An antibody against this site on sporulation protein Cse60 faced two kinds of chemistry at once. A helix set the aromatic ring of Tyr14 among the acids Glu13, Asp17 and Asp21. Nearby, a loop and its flanking strands, from Asp40 to Phe47, mixed charges with hydrophobic side chains and exposed backbone. Burying such a surface costs its polar groups their water, so a binder had to offer them partners while also fitting the nonpolar parts.

Nothing was measured at the bench: all structures and effects on binding were computed predictions.

Target sequence: MMKVKLFEESTSEYLEDAINDFLEKEDLLTIEEIKYQVTDIRAGLIFTALMLYEKNDRYYTKDVIDE

Starting antibody Fv: VH: EVQLQQSGAELVKPGASVKLSCKASGYTFTDYAIYWVKQRPGQGPEWIGEIRPKTDKTKFNEKFKSKATLTVDKSSSTAYIQLSSLTSEDSAVYYCSSLIIDYRRPTLDAYWGQGTTLTVSS VL: DVVMTQTPKFLLVSAGDRVTITCKASQSIYKDIAWYQQKPGQSPKLLIYYADVRHTGVPDRFTGSGYGTDFTFTISAVQAEDLAVYFCQQYLKSQRTFGGGTKLEIK

Numbering runs sequentially along each chain, and residues not marked heavy-chain or light-chain belong to the target. At the start, heavy-chain CDR-H2 faced the helix, while CDR-H3 and much of the light chain surrounded the loop. Each mutant was compared with the baseline, the best design up to that point.

## Mutant 1

Swapping light-chain Lys93 to Arg and light-chain Ser94 to Gln, both in CDR-L3, was favored by the calculation. The lysine had only grazed Glu13, whereas the arginine formed a salt bridge with it. The glutamine kept serine's packing on Tyr14 and added packing and a backbone hydrogen bond with Glu13. Engaging this acid probably outweighed the contacts lost at Asp17 and Asp40. Both swaps entered the baseline.

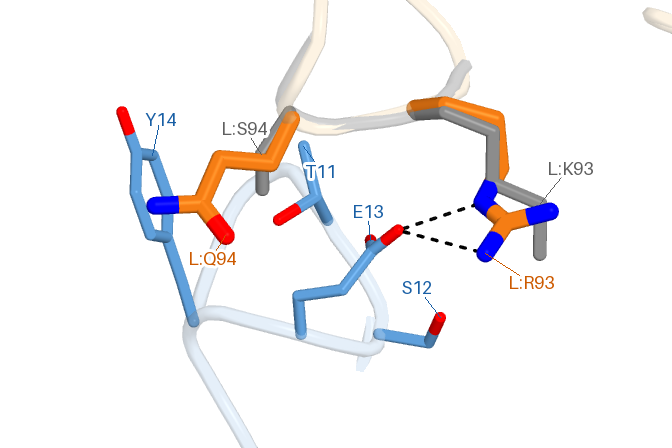
Light-chain Lys93 to Arg and Ser94 to Gln beside Thr11, Ser12, Glu13 and Tyr14, with old side chains gray, new ones orange and target residues blue. Each close-up shows one of several predicted models, with close polar atoms joined by dashes; the description keeps to bonds found in a majority of the models.

## Mutant 2

Heavy-chain Pro106 to Glu with light-chain Asp32 to Gly left the calculation indifferent. In CDR-H3, proline had lain against Ile41, Arg42 and Ala43, while glutamate reached only Ile41. In CDR-L1, glycine gave up aspartate's packing on Gly44 and its hydrogen bond to the Leu45 backbone. These contacts appeared dispensable, but the baseline stayed unchanged.

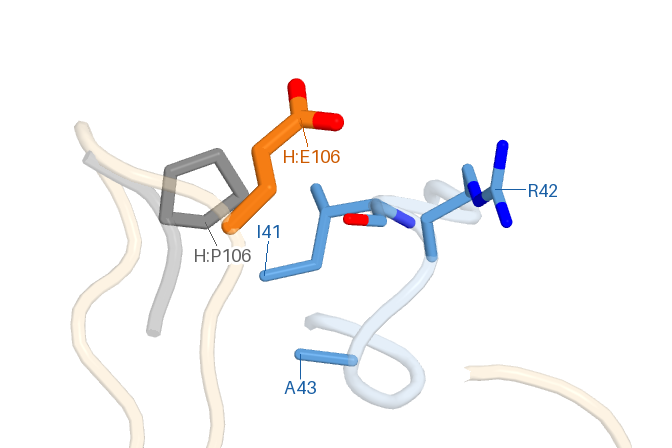
Heavy-chain Pro106 to Glu near Ile41, Arg42 and Ala43.

## Mutant 3

The calculation strongly disfavored heavy-chain Arg52 to Ile with heavy-chain Thr107 to Val. The CDR-H2 arginine had rested on Tyr14 and formed a salt bridge with Asp17, while the CDR-H3 threonine had merely brushed Ala43. The mutant could not be placed reliably on the target. Losing a positive charge beside the acidic helix was the likelier cause.

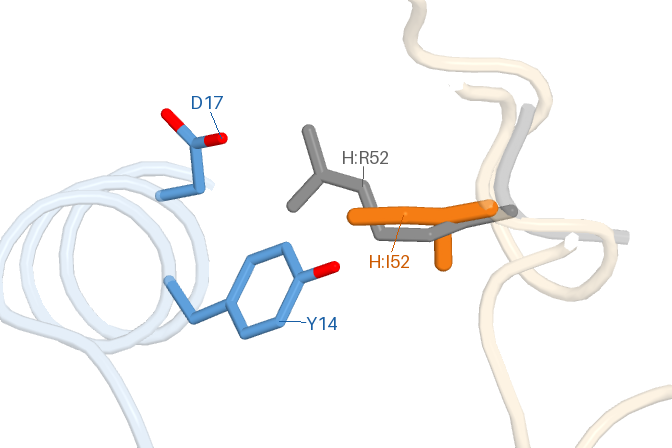
Heavy-chain Arg52 to Ile near Tyr14 and Asp17, with the mutant laid onto the baseline's pose.

## Mutant 4

Heavy-chain Ala33 to Tyr, combined with light-chain Tyr91 to Arg, was also heavily disfavored. The new CDR-H1 ring packed on Tyr14, but heavy-chain Arg52 left Tyr14 and Asp17 for Glu9. In CDR-L3, arginine lost tyrosine's hydrogen bond to the Ala43 backbone and scarcely reached Thr11. Either crowding at the helix or a weaker hold on the loop could have been responsible.

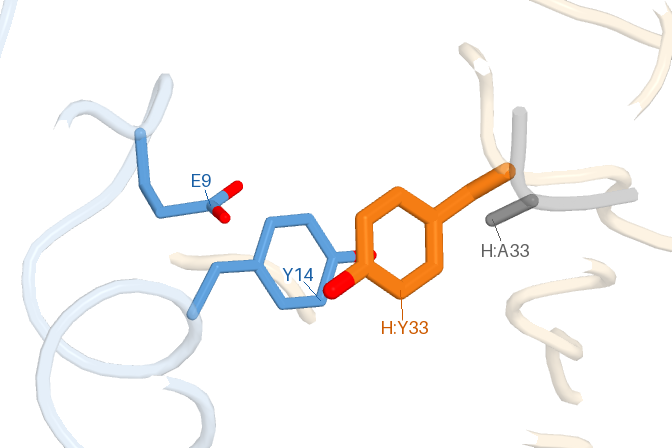
Heavy-chain Ala33 to Tyr near Glu9 and Tyr14.

## Mutant 5

The calculation favored heavy-chain Tyr103 to Val together with light-chain Tyr50 to His. The CDR-H3 tyrosine had touched Glu8 and Ile46; valine settled against Ile41 and Ile46, a plausible match of aliphatic surfaces. In CDR-L2, histidine covered less of the loop but still packed on Arg42 and Ala43 and hydrogen-bonded to Asp40. Light-chain Tyr30 also regained its contacts with Asp40. This pair was carried forward.

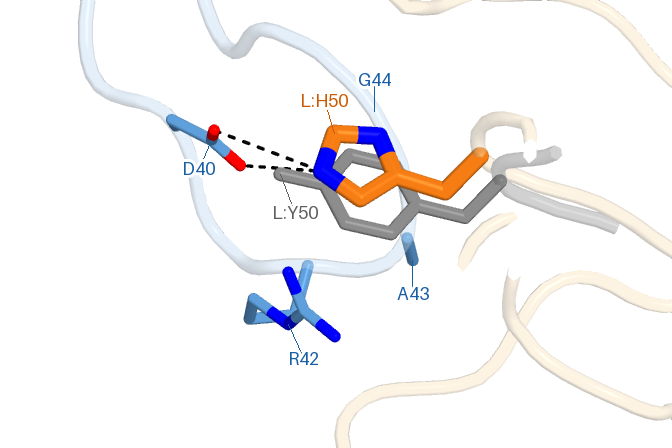
Light-chain Tyr50 to His beside Asp40, Arg42, Ala43 and Gly44.

## Mutant 6

Two reversions, light-chain His50 to Tyr and light-chain Gln94 to Ser, were disfavored by the calculation. Tyrosine kept the Asp40 hydrogen bond and added packing on Asp40 and Gly44. Serine made the same contacts with Glu13 and Tyr14 as glutamine had. Since these contacts were preserved or extended, they did not explain the decline.

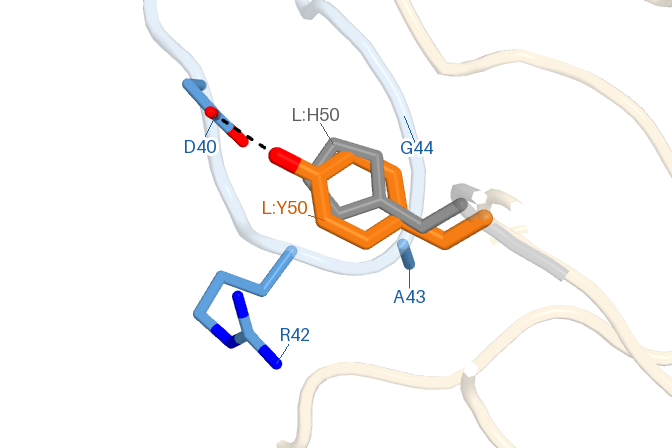
Light-chain His50 to Tyr beside Asp40, Arg42, Ala43 and Gly44.

## Mutant 7

When heavy-chain Pro106 to Glu accompanied light-chain His50 to Tyr, the result was neither favored nor disfavored. Glutamate kept proline's contact with Ile41, packed on Arg42 and hydrogen-bonded to its backbone. Tyrosine spread from Asp40 to Gly44 and added a hydrogen bond to the Ile41 backbone, but light-chain Tyr30 let go of Asp40. More contacts brought no predicted gain, and the baseline stood.

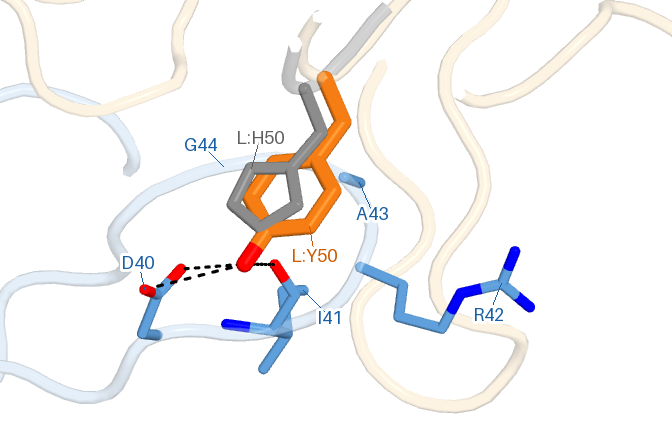
Light-chain His50 to Tyr along Asp40, Ile41, Arg42, Ala43 and Gly44.

## Mutant 8

Heavy-chain Arg52 to Pro and light-chain Tyr49 to His were sharply disfavored as a pair. Histidine, in the framework, packed on Ala43 just as tyrosine had. Proline made no lasting contact, so arginine's salt bridge with Asp17 and its packing on Tyr14 both disappeared. Suspicion again fell on the missing arginine, although proline might also have strained CDR-H2.

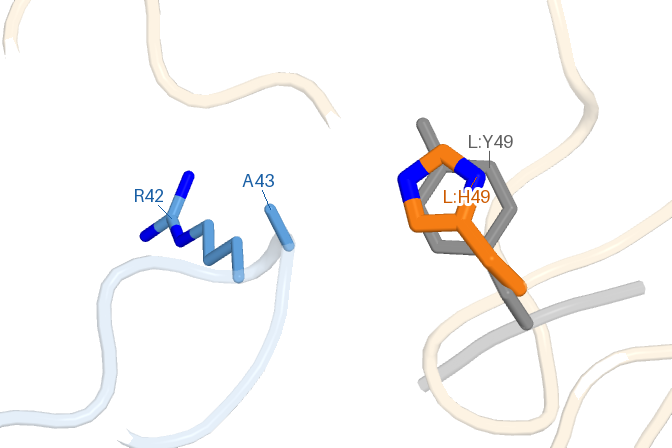
Light-chain Tyr49 to His near Arg42 and Ala43.

## Mutant 9

Heavy-chain Tyr32 to Asn with light-chain Asp32 to Val was favored by the calculation. The heavy-chain position, in CDR-H1, had no stable target contact before or after. The light-chain valine traded aspartate's Gly44 packing and Leu45 backbone hydrogen bond for packing on Leu45, while light-chain Tyr30 lost Asp40. A nonpolar group may have suited the leucine better than a charge, though an indirect effect of the asparagine remained possible. Both joined the baseline.

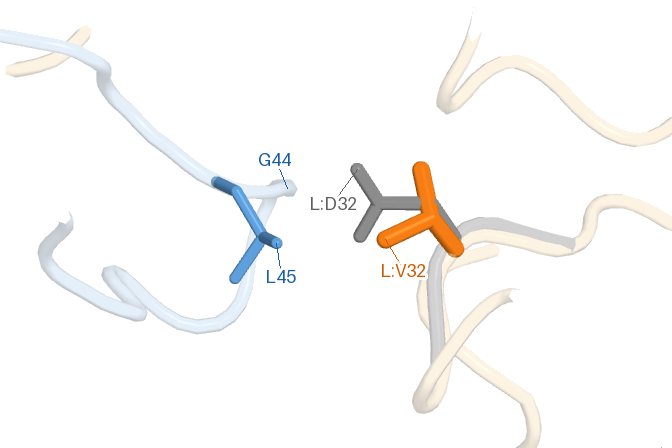
Light-chain Asp32 to Val beside Gly44 and Leu45.

## Mutant 10

The calculation came down strongly against heavy-chain Arg52 to Met with light-chain Tyr91 to Ile. No dependable model of the complex emerged. Methionine had much of arginine's length but no charge for Asp17, and isoleucine lacked the hydroxyl that could hydrogen-bond to the Ala43 backbone. Each swap removed a likely anchor, so their shares of the damage could not be separated.

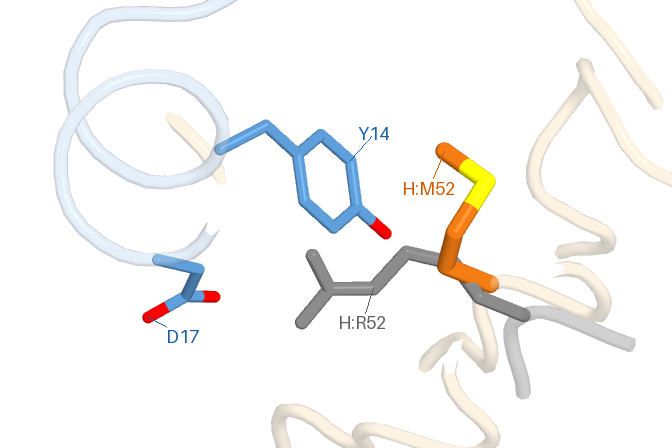
Heavy-chain Arg52 to Met near Tyr14 and Asp17.

## Mutant 11

Swapping heavy-chain Ala33 to Gly and light-chain Leu92 to Phe made little difference to the calculation. Glycine lost alanine's faint contact with Tyr14. In CDR-L3, phenylalanine packed on Leu45 and Phe47, which leucine had only skimmed. The extra hydrophobic contact was either worth little or offset by the glycine, and neither swap was kept.

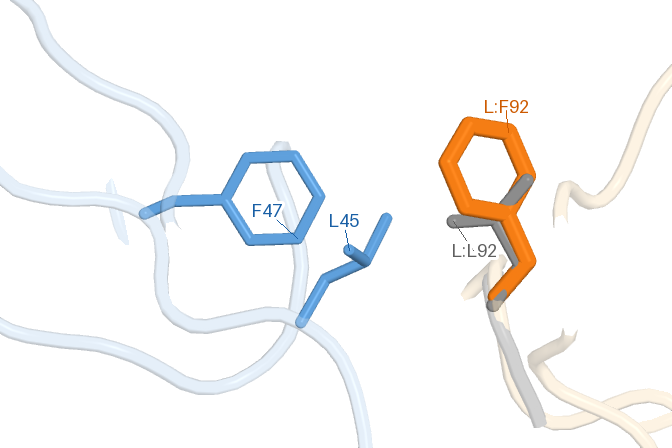
Light-chain Leu92 to Phe against Leu45 and Phe47.

## Mutant 12

Heavy-chain Ile101 to Gly plus light-chain Gln94 to Asn was strongly disfavored. The CDR-H3 isoleucine had sat loosely among Ser10, Ile41, Ala43 and Ile46, and glycine touched none of them. Asparagine exchanged the backbone hydrogen bond with Glu13 for bonds to Thr11 and Tyr14. Heavy-chain Arg52 moved from Asp17 to Glu9, and heavy-chain Val103 left Ile41. Despite its light contacts, the isoleucine may have filled space or supported CDR-H3.

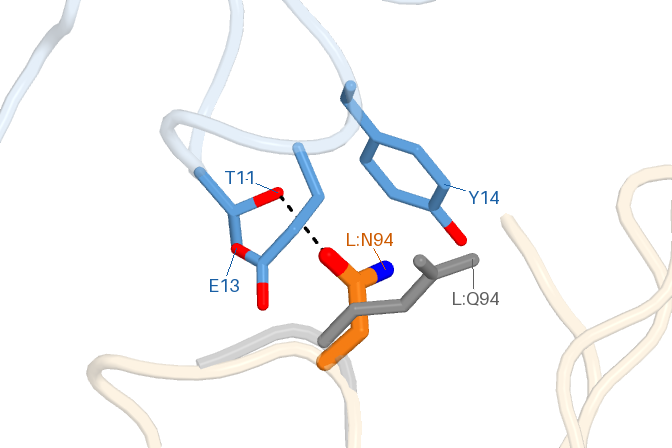
Light-chain Gln94 to Asn beside Thr11, Glu13 and Tyr14.

## Mutant 13

Pairing light-chain His50 to Asn with light-chain Tyr91 to Glu was markedly disfavored by the calculation. Asparagine preserved the Asp40 hydrogen bond and added one to the Arg42 backbone. Glutamate lost both the packing and the backbone hydrogen bond that tyrosine had made with Ala43. As with arginine and isoleucine at this position, the absent tyrosine offered the simplest explanation.

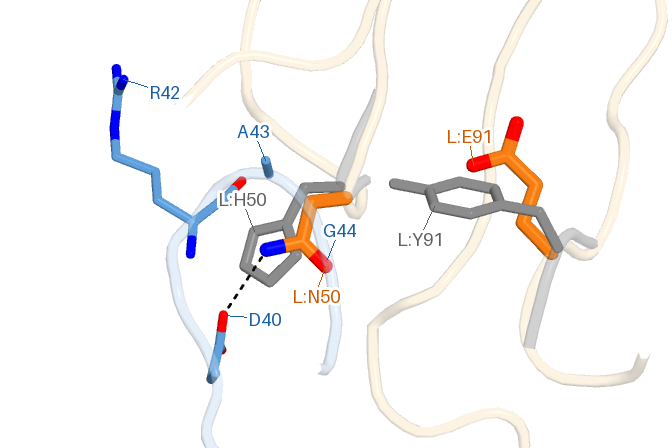
Light-chain His50 to Asn and Tyr91 to Glu near Asp40, Arg42, Ala43 and Gly44.

## Mutant 14

The calculation disfavored heavy-chain Ala33 to Trp with heavy-chain Ile101 to Trp. Where the old side chains had made only glancing contacts, the first ring packed on Tyr14, and the second packed on Ser10, Ala43 and Gly44 and hydrogen-bonded to the Leu45 backbone. However, heavy-chain Arg52 lost Tyr14 and Asp17, and heavy-chain Val103 lost Ile41. The added bulk seemed to displace more useful partners.

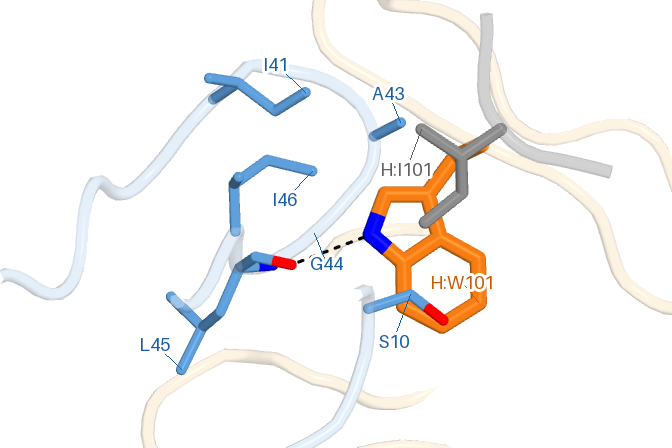
Heavy-chain Ile101 to Trp among Ser10, Ile41, Ala43, Gly44, Leu45 and Ile46.

## Mutant 15

Heavy-chain Val103 to Gly and light-chain Tyr49 to Trp were together disfavored. Glycine gave up valine's packing on Ile41 and Ile46, leaving only a trace of contact with Ile41. Tryptophan extended from Ala43 to Arg42, but its neighbor, light-chain His50, lost Ala43. Uncovering the isoleucines probably mattered, and the larger ring may have added crowding.

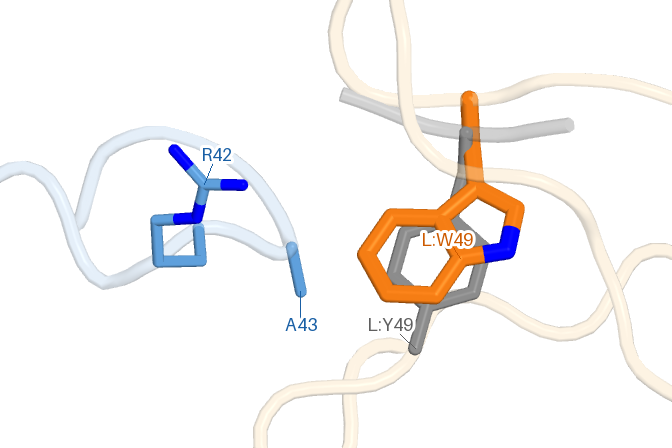
Light-chain Tyr49 to Trp beside Arg42 and Ala43.

## Mutant 16

For heavy-chain Ala33 to Pro with light-chain Gln94 to Ser, the calculation showed no clear preference. Proline packed on Tyr14, which alanine had hardly reached, and serine reproduced glutamine's contacts with Glu13 and Tyr14. Heavy-chain Arg52 left Tyr14 and Asp17 for a salt bridge with Glu9, suggesting that this shift was not always costly. The baseline was retained.

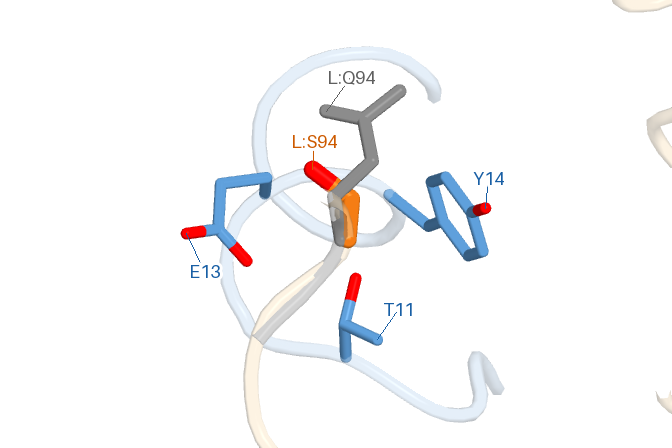
Light-chain Gln94 to Ser beside Thr11, Glu13 and Tyr14.

## What the predictions favored

The best design was mutant 9, which was strongly favored over the start and had a confidently predicted interface. It carried heavy-chain Asn32 and Val103, and light-chain Val32, His50, Arg93 and Gln94.

Final sequence: VH: EVQLQQSGAELVKPGASVKLSCKASGYTFTDNAIYWVKQRPGQGPEWIGEIRPKTDKTKFNEKFKSKATLTVDKSSSTAYIQLSSLTSEDSAVYYCSSLIIDVRRPTLDAYWGQGTTLTVSS VL: DVVMTQTPKFLLVSAGDRVTITCKASQSIYKVIAWYQQKPGQSPKLLIYHADVRHTGVPDRFTGSGYGTDFTFTISAVQAEDLAVYFCQQYLRQQRTFGGGTKLEIK

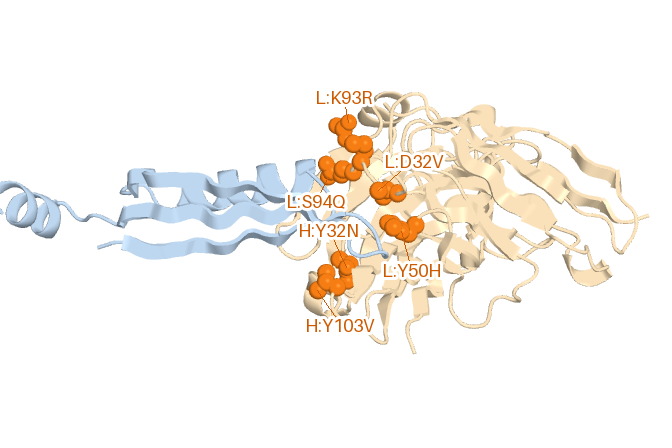
The final complex, with the target pale blue, the antibody pale orange and side chains that differ from the start as orange spheres.

Because swaps came in pairs, each positional preference remained an inference. Along the helix, the predictions favored positive charges: heavy-chain Arg52 at Asp17 and light-chain Arg93 at Glu13. Heavy-chain Lys57 at Asp21 and heavy-chain Glu50 at Tyr14 were never varied. Light-chain position 94 accommodated glutamine or, in one pairing, serine.

At the loop, they favored light-chain Tyr91 against the Ala43 backbone and a hydrogen-bonding partner for Asp40 at light-chain position 50, with unchanged light-chain Asp52 pairing with Arg42. Compact aliphatic side chains suited the hydrophobic surfaces, with heavy-chain Val103 on Ile41 and Ile46 and light-chain Val32 on Leu45.

Above all, the predictions argued against replacing heavy-chain Arg52 or light-chain Tyr91, since every mutant lacking either was strongly disfavored. They also discouraged large rings at heavy-chain positions 33 and 101, and glycine at heavy-chain positions 101 and 103.